Fitting a nanobody to a TfoX N-terminal domain

A lysine sits on one strand of this target, between an asparagine and a methionine. Its greasy stem and charged tip make a small sample of the surrounding surface, where positive charges mingle with methionines and aromatic rings. The target is a bacterial TfoX N-terminal domain-containing protein, possibly just one domain of it, and the binder is a nanobody. All structures and effects on binding here come from prediction, not laboratory measurement.

Target: MAYSEDIATHIRQALAHLPDVEEKKMFGGLAFMVNNKMCMTANANRMMCRIDPALHEEALQREGCTTVVMKGREYRGYVYIHADSLKTPADFDYWVSLAVDFNEKIKDA

Starting nanobody: QVQLQESGGGLVQAGGSLRLSCAVSGISIEGLLVYWYRQAPGKQRELVAIIFGGGGAAYADSAKGRFTISRDNTKNTVYLQMDNLKPEDTAVYYCNAEYGSGNYWGQGTQVTVSS

Backbone model:
């Protein structure tokens, strides 16, 4: 599997303060599981984020953000952000905050 | 009331096969995100496989090429086919399903692989 070490390092650093983070090679990249739930993935030239589905349409307005499609089906709340749109720490932090916030909403009851 | 029940575990020789089932009641599995996890004694629970509602699947490297996750909507059941089993696959296997903000776990099924 191939993934951007740069993207993976940024995600890892951003999640370093959280308990219960596990890294798994999945989705053609490196998946970050938080609280036993998929949270973010580092891929070769993009990052996948799992966000609140209610924010999906708003998220798509940002440059480089597209809906995850698997076997022809769109997955609301799952977005890819192209690496070219992760130019600054602030760009990256925006997506990390959305993913972490959603993970907190769905973590183990 | 939503319930998940794993079955199909047991004792098997290394190189053997098992098929685990996760039977779901109380909601349709159509459209659900379902995970298989496992936990060996003294270790943290680890992700094995995921299946999305549309049939997309992803696997941990330790399972890739040996395990296959699948679903049967008519039986409301998710399966984990485990082939070429190794002693390090010994663990309790759990299924987990998400629906909206709901998070549902089964009680687990023991898989023991002897050398």
């Amino acid at each position: 599997m191939a993934y951007s070490e740069d993207i993976a390092t940024h995600i890892r650093q951003a999640l370093a303060h959280l308990p219960d983070v596990e890294e798994k090679k999945m989705f053609g990249g490196l998946a970050f599981m938080v609280n036993n739930k998929m949270c973010m993935t580092a891929n070769a030239n993009r990052m996948m984020c799992r966000i609140d589905p209610a924010l999906h349409e708003e998220a798509l307005q940002r440059e480089g953000c597209t809906t995850v499609v698997m076997k022809g089906r769109e997955y609301r709340g799952y977005v890819y952000i192209h690496a070219d749109s992760l130019k600054t720490p602030a760009d990256f932090d925006y997506w990390v905050s959305l993913a972490v916030d959603f993970n907190e909403k769905i973590k183990d009851a | 009331q939503v319930q998940l029940q794993e079955s199909g575990g047991g004792l098997v020789q290394a190189g053997g096969s098992l098929r685990l089932s996760c039977a779901v009641s109380g909601i349709s599995i159509e459209g659900l995100l379902v995970y298989w996890y496992r936990q060996a004694p003294g270790k943290q629970r680890e992700l094995v496989a995921i299946i999305f509602g549309g049939g997309g699947a992803a696997y941990a490297d330790s399972a890739k090429g040996r395990f296959t996750i699948s679903r049967d909507n008519t039986k409301n059941t998710v399966y984990l086919q485990m082939d070429n089993l190794k002693p390090e696959d010994t663990a309790v296997y759990y299924c987990n399903a998400e629906y909206g903000s709901g998070n549902y776990w089964g009680q687990g099924t023991q898989v023991t692989v002897s050398s």

Numbering runs sequentially along each chain and follows no antibody scheme. Each step makes replacements in the baseline, the best design so far. The starting nanobody has no reliable modelled position on the target.

The first step is N103S, in CDR3, and the predicted outcome is a gain of affinity. The nanobody now settles into a credible pose, with Ser103 against the target's Ala109. A smaller polar side chain may fit more easily there, though there are no trustworthy earlier contacts to compare. N103S enters the baseline.

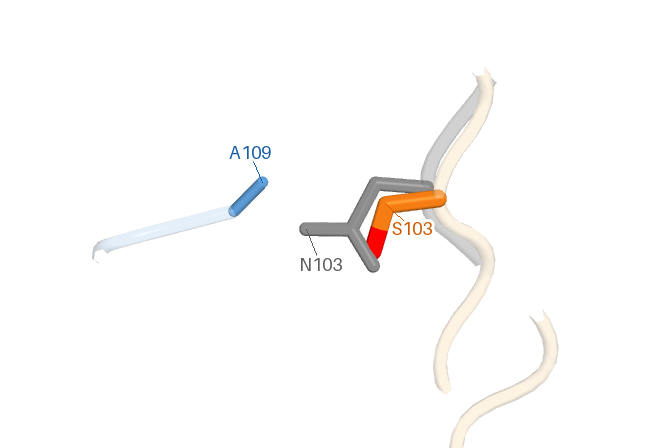
N103S beside target Ala109, with the old binder laid onto the new pose, the old side chain gray, the new one orange and target residues blue. Only one of the repeated predictions is pictured each time, with dashes for its possible hydrogen bonds; the discussion ignores those that don't recur across predictions.

Relative to the baseline, G100E makes the nanobody a poorer predicted binder. Gly100, in CDR3, only grazes the target's Arg50, Pro53, Arg76 and Phe102. An acid looks well suited to those arginines, yet the variant has no dependable pose, and the contacts do not say why.

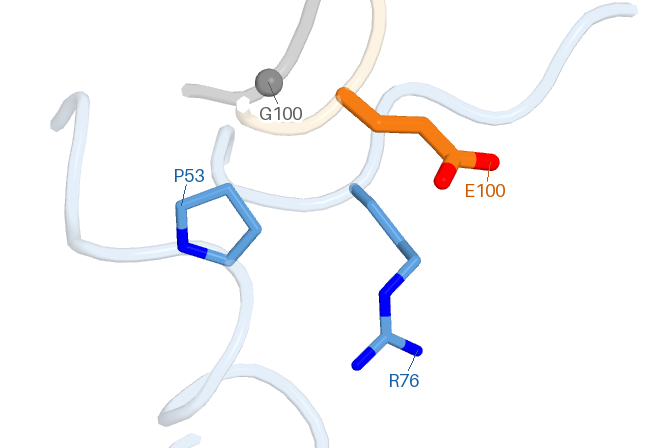
G100E with target Pro53 and Arg76.

What A57T does to predicted binding is reduce it. Ala57, in CDR2, brushes the target's Lys25 and Met26, and with threonine the placement becomes uncertain. So light a contact offers little explanation.

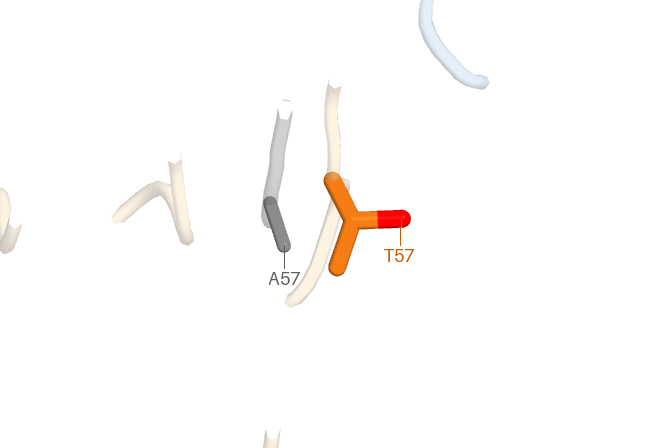
A57T, with no target residue close enough to draw.

For G56P, also in CDR2, the prediction is about the same affinity. Gly56 has no lasting contact, whereas proline rests on the target's Met70, and the nanobody's Glu30 gains a backbone hydrogen bond to target Tyr75. The additions bring no clear benefit, so the baseline keeps glycine.

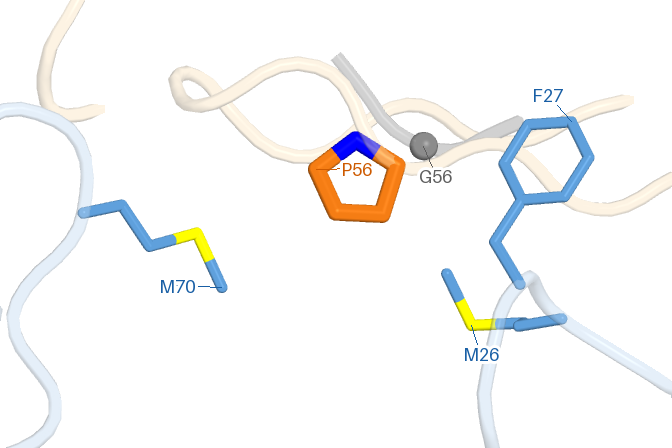
G56P with target Met26, Phe27 and Met70.

N96D gives a poorer binder in the model. Asn96, in CDR3, hydrogen-bonds to the target's Lys37. Aspartate could in principle make that a salt bridge, but no convincing pose emerges. The position may need a neutral amide, which can donate hydrogen bonds as well as accept them.

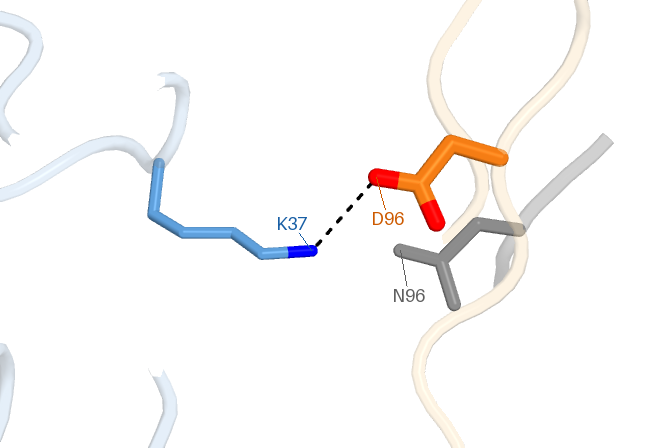
N96D with target Lys37.

What I50Y does to predicted binding is cut it sharply. The nanobody's Ile50, in CDR2, lightly touches target Met33, and tyrosine leaves the complex without a settled arrangement. A long, rigid ring probably needs more room than this spot offers.

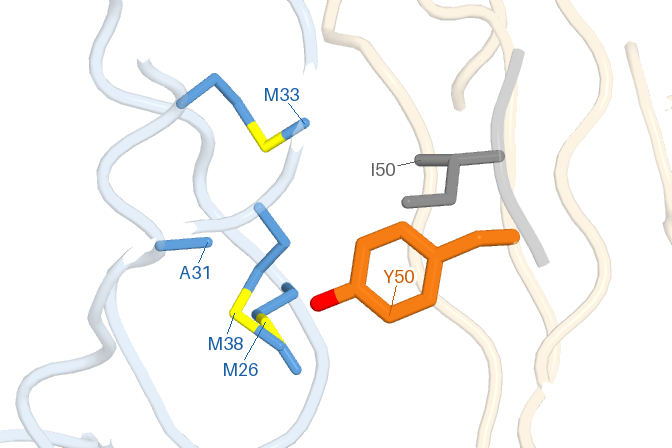
I50Y with target Met26, Ala31, Met33 and Met38.

Next comes G31L/L33F/A57P/E98D, with a predicted loss of affinity. In the baseline, Gly31 skims the target's Arg73 and Tyr75, Leu33 leans on Met38, and Ala57 skims Lys25 and Met26. The nanobody's Glu98 lies against target Lys37 and forms salt bridges with it and Arg50. The variant cannot be placed reliably, and no single replacement can be blamed.

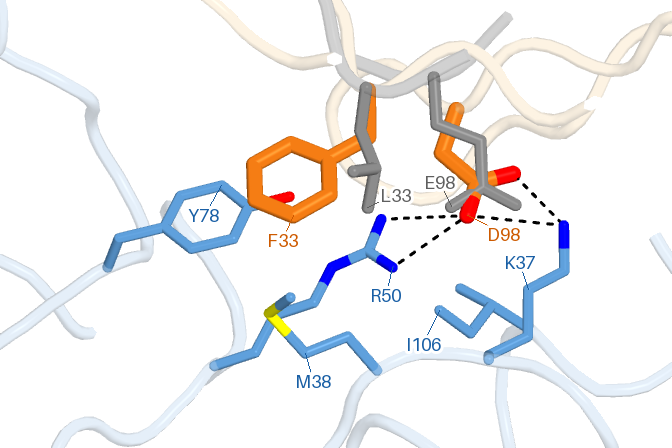
The E98D and L33F replacements with target Lys37, Met38, Arg50, Tyr78 and Ile106.

G100S is expected to make the nanobody a poorer binder. Glycine's faint contacts around the target's Pro53 and Arg76 give way to an uncertain pose. Even a small side chain is unwelcome in this baseline, for no evident reason.

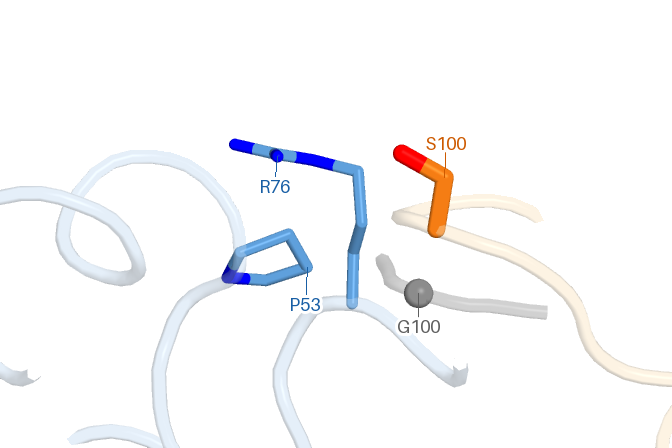
G100S with target Pro53 and Arg76.

The effect of A58S is to weaken predicted binding. Ala58, in CDR2, sits against the target's Met26, while the serine variant finds no firm position. A hydroxyl is plausibly a poor partner for that greasy side chain.

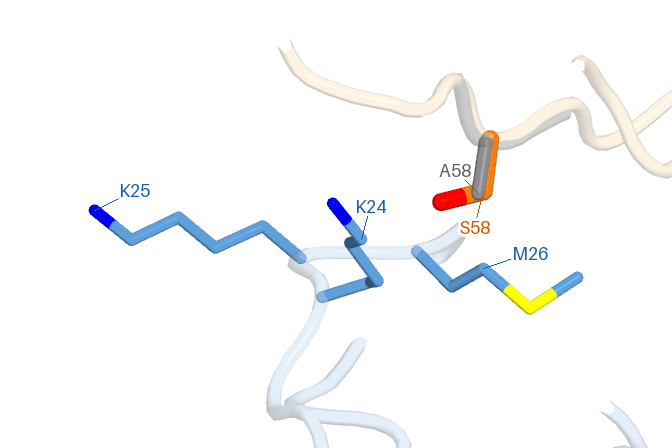
A58S, laid onto the earlier design's pose, with target Lys24, Lys25 and Met26.

For G31L alone, the predicted outcome is a gain of affinity. Leucine at this CDR1 position only grazes the target's Arg73 and Tyr75, as glycine does. The differences lie elsewhere: the nanobody's Glu30 gains a salt bridge to target Arg73, and its framework Tyr37 meets target Asn36. Replacing a flexible glycine may steady the loop. G31L joins N103S in the baseline.

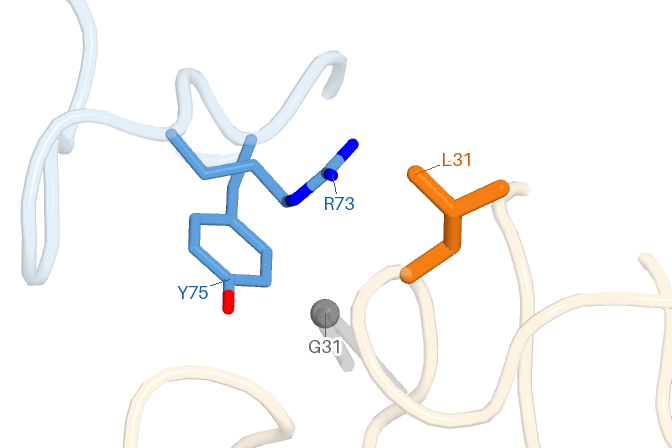
G31L with target Arg73 and Tyr75.

Against this baseline, L33V makes a poorer predicted binder. Leu33, in CDR1, reaches the target's Met38 and Tyr78, but the shorter valine meets Tyr75 instead. The nanobody's Glu30 loses its salt bridge, and its Tyr35 and Phe52 both let go of target Met38. New polar contacts, including a salt bridge from nanobody Glu46 to target Lys24, apparently fail to compensate.

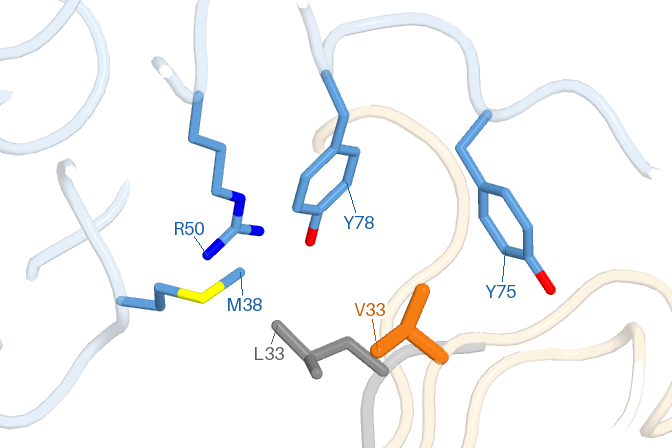
L33V with target Met38, Arg50, Tyr75 and Tyr78.

What F52P does to modelled binding is reduce it. Phe52, in CDR2, nestles among the target's Phe27, Met38, Met70, Tyr75 and Tyr78. Proline keeps only Phe27, which suggests that this hydrophobic hollow needs a larger side chain to fill it.

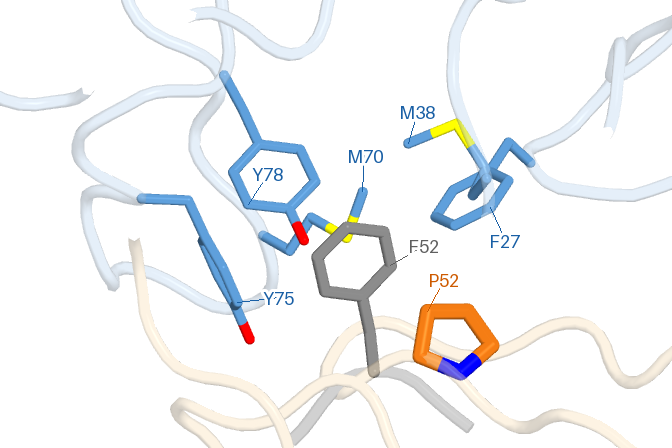
F52P with target Phe27, Met38, Met70, Tyr75 and Tyr78.

With F52Y, the prediction is a large loss of affinity. Tyrosine adds only a hydroxyl to the ring that occupies the same hollow, yet no trustworthy pose remains. The polar tip probably cannot be accommodated where phenylalanine sits.

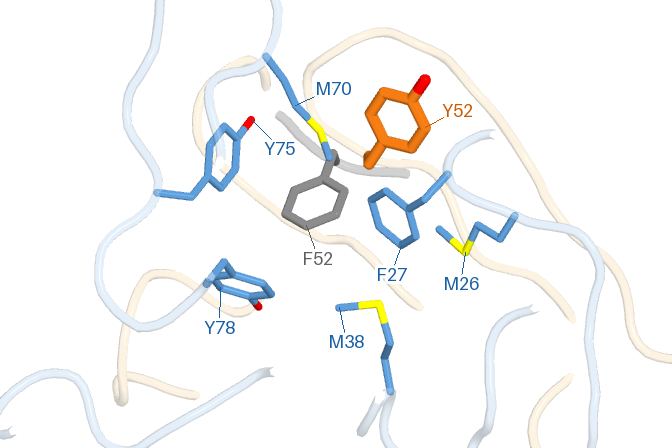
F52Y with target Met26, Phe27, Met38, Met70, Tyr75 and Tyr78.

E30D/L33M/I50W/G100W makes the nanobody a far poorer predicted binder. The replacements disturb Glu30's hold on target Arg73 and Tyr75, Leu33's on Met38 and Tyr78, Ile50's on Met26, and Gly100's light touch near Pro53. The variant has no secure placement. Tryptophan at 50 would fit the crowding suspected with tyrosine, but this step cannot separate the causes.

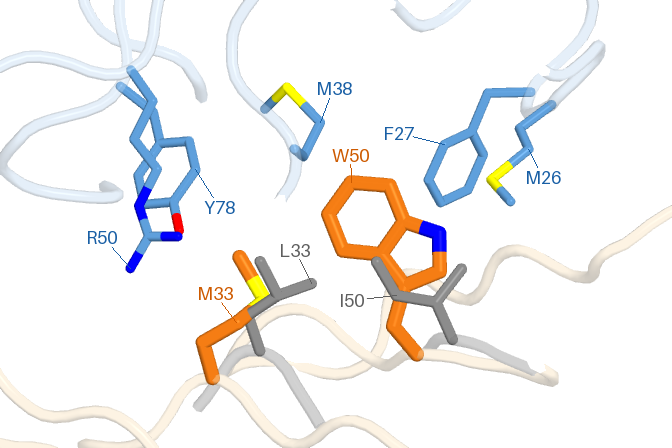
The I50W and L33M replacements with target Met26, Phe27, Met38, Arg50 and Tyr78.

What G100E does on the present baseline is greatly improve predicted binding. Where glycine hardly reaches the target, glutamate lies against Pro53 and Arg76. Its charge should suit the arginine, although no salt bridge appears. The only sequence difference from the earlier, unfavorable attempt is Leu31, so the benefit seems to depend on context. G100E is carried forward.

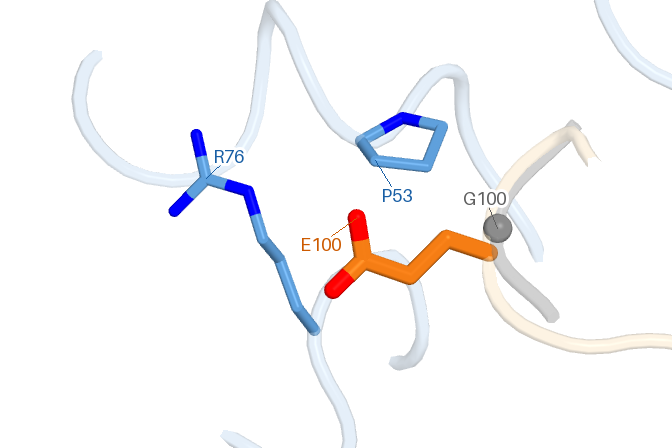
G100E in the Leu31 background, with target Pro53 and Arg76.

For Y35D, the predicted outcome is a steep loss of affinity. The nanobody's Tyr35 rests on target Lys37 and hydrogen-bonds to Arg50 and the backbone of Met38. With aspartate the pose is no longer credible. Despite its complementary charge, it presumably lacks the reach and flat surface to do those jobs.

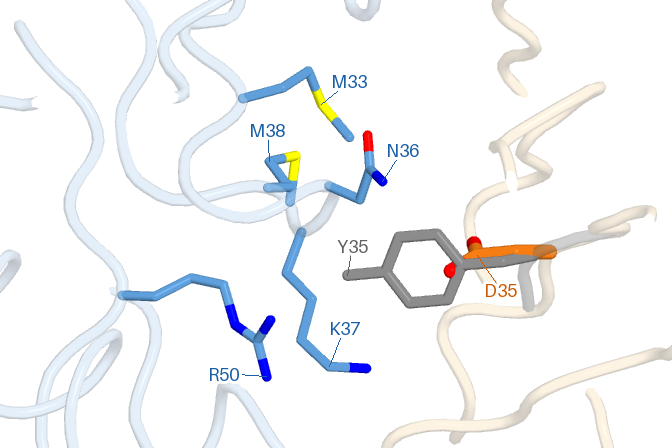
Y35D, laid onto the earlier design's pose, with target Met33, Asn36, Lys37, Met38 and Arg50.

Tried with Glu100 in place, F52Y makes a much poorer binder in the model. This time there is a pose to read: the ring keeps the target's Phe27 and Met70, trades Tyr75 and Tyr78 for Met26, and hydrogen-bonds to Phe27's backbone. The nanobody's Ser101 picks up target Pro53, but its Leu33 loses Met38 and its Gly54 loses a backbone hydrogen bond to Tyr75. Satisfying the hydroxyl appears to draw the ring out of its seat.

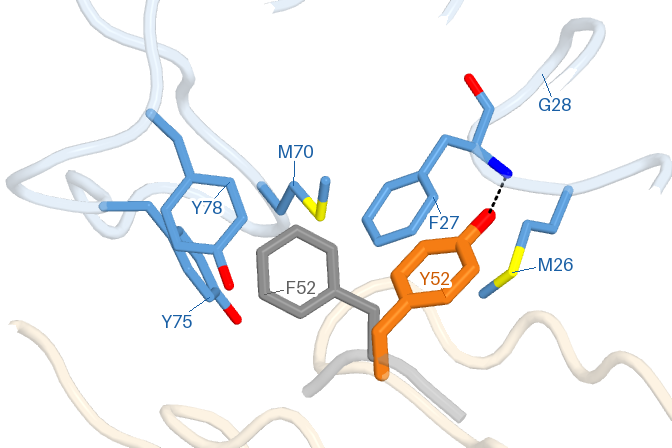
F52Y with target Met26, Phe27, Gly28, Met70, Tyr75 and Tyr78.

The effect of G56P/A57P/A58L/E98D is to improve predicted binding. Pro56 sits on the target's Phe27, which glycine only brushes, while Pro57 gives up alanine's faint contacts. Leu58 extends alanine's contact with target Met26 to Lys24. Asp98 preserves glutamate's salt bridges to target Lys37 and Arg50, but leans on the arginine instead of the lysine.

The neighbors adjust too. The nanobody's Leu33 exchanges target Met38 for Arg50 and Tyr78, its Ile50 moves from Met26 to Met33, and its Glu30 no longer lies flush against Arg73. The prolines may stiffen CDR2 while leucine adds hydrophobic surface, but the credit belongs to the set, and all four enter the baseline.

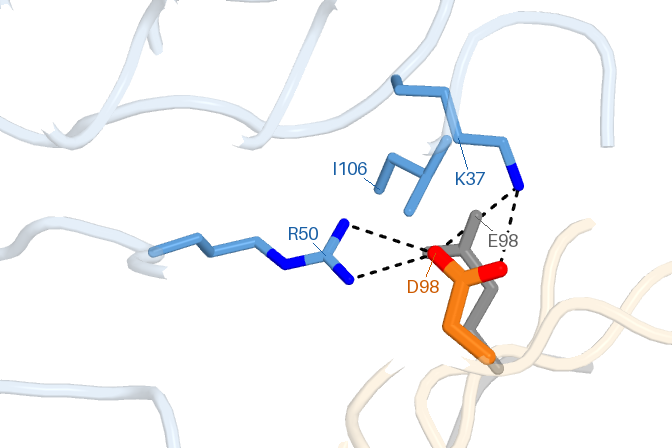
The E98D replacement with target Lys37, Arg50 and Ile106.

For E100Q, the prediction is a loss of affinity. Glutamine lies against the target's Pro53 and Arg76 just as glutamate does. With shape and contacts so similar, the missing negative charge is the likely cause, and Glu100 stays.

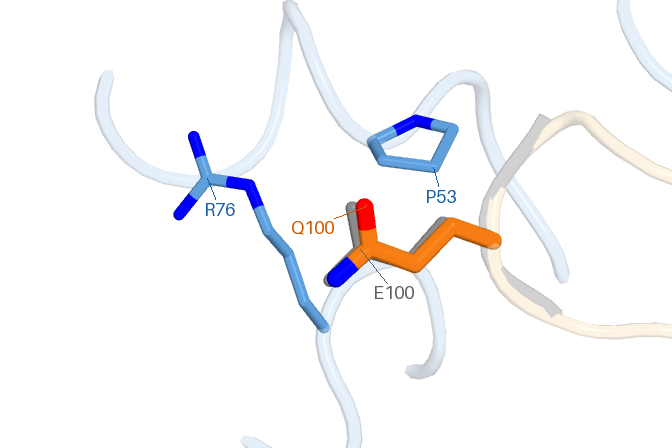
E100Q with target Pro53 and Arg76.

The best design overall therefore carries G31L/G56P/A57P/A58L/E98D/G100E/N103S. It has a confidently modelled interface and is predicted to bind far better than the starting nanobody.

Final nanobody: QVQLQESGGGLVQAGGSLRLSCAVSGISIELLLVYWYRQAPGKQRELVAIIFGGGPPLYADSAKGRFTISRDNTKNTVYLQMDNLKPEDTAVYYCNADYESGSYWGQGTQVTVSS

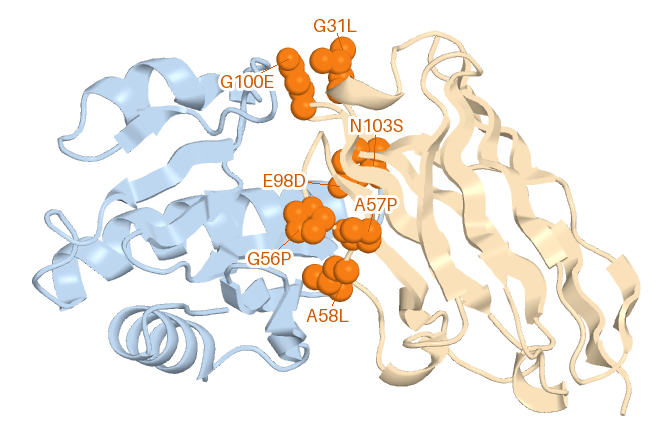
The final complex, with the target pale blue, the binder pale orange and side chains that differ from the start as orange spheres.

The predictions favor a binder that serves both the greasy and the charged parts of this target. On the greasy side, they want phenylalanine at binder position 52, against target Met70, Tyr75 and Tyr78. Leu33 supports it on target Tyr78 and Arg50, and a compact Ile50 covers Met33 and Met38. Pro56 and Leu58 extend the patch to the target's Phe27, Met26 and Lys24, though their benefit is seen only in a group.

On the charged side, the target's Lys37 gathers the binder's Tyr35, Asn96, Asp98 and Ser103, with Tyr35 and Asp98 also engaging Arg50. The favored design puts acids at binder positions 30, facing target Arg73, and 100, beside Arg76, the latter paying off once Leu31 is present. The framework contributes as well, with Tyr37 and Arg45 on target Asn36 and Trp105 on Ala109.

The predictions discourage tyrosine at binder positions 50 and 52, smaller side chains at 33 and 52, serine at 58, threonine at 57 and removing the charge from Glu100. They also warn against adding an acid merely because a lysine is near: at 35 and 96, the neutral hydrogen-bonding residues fare better.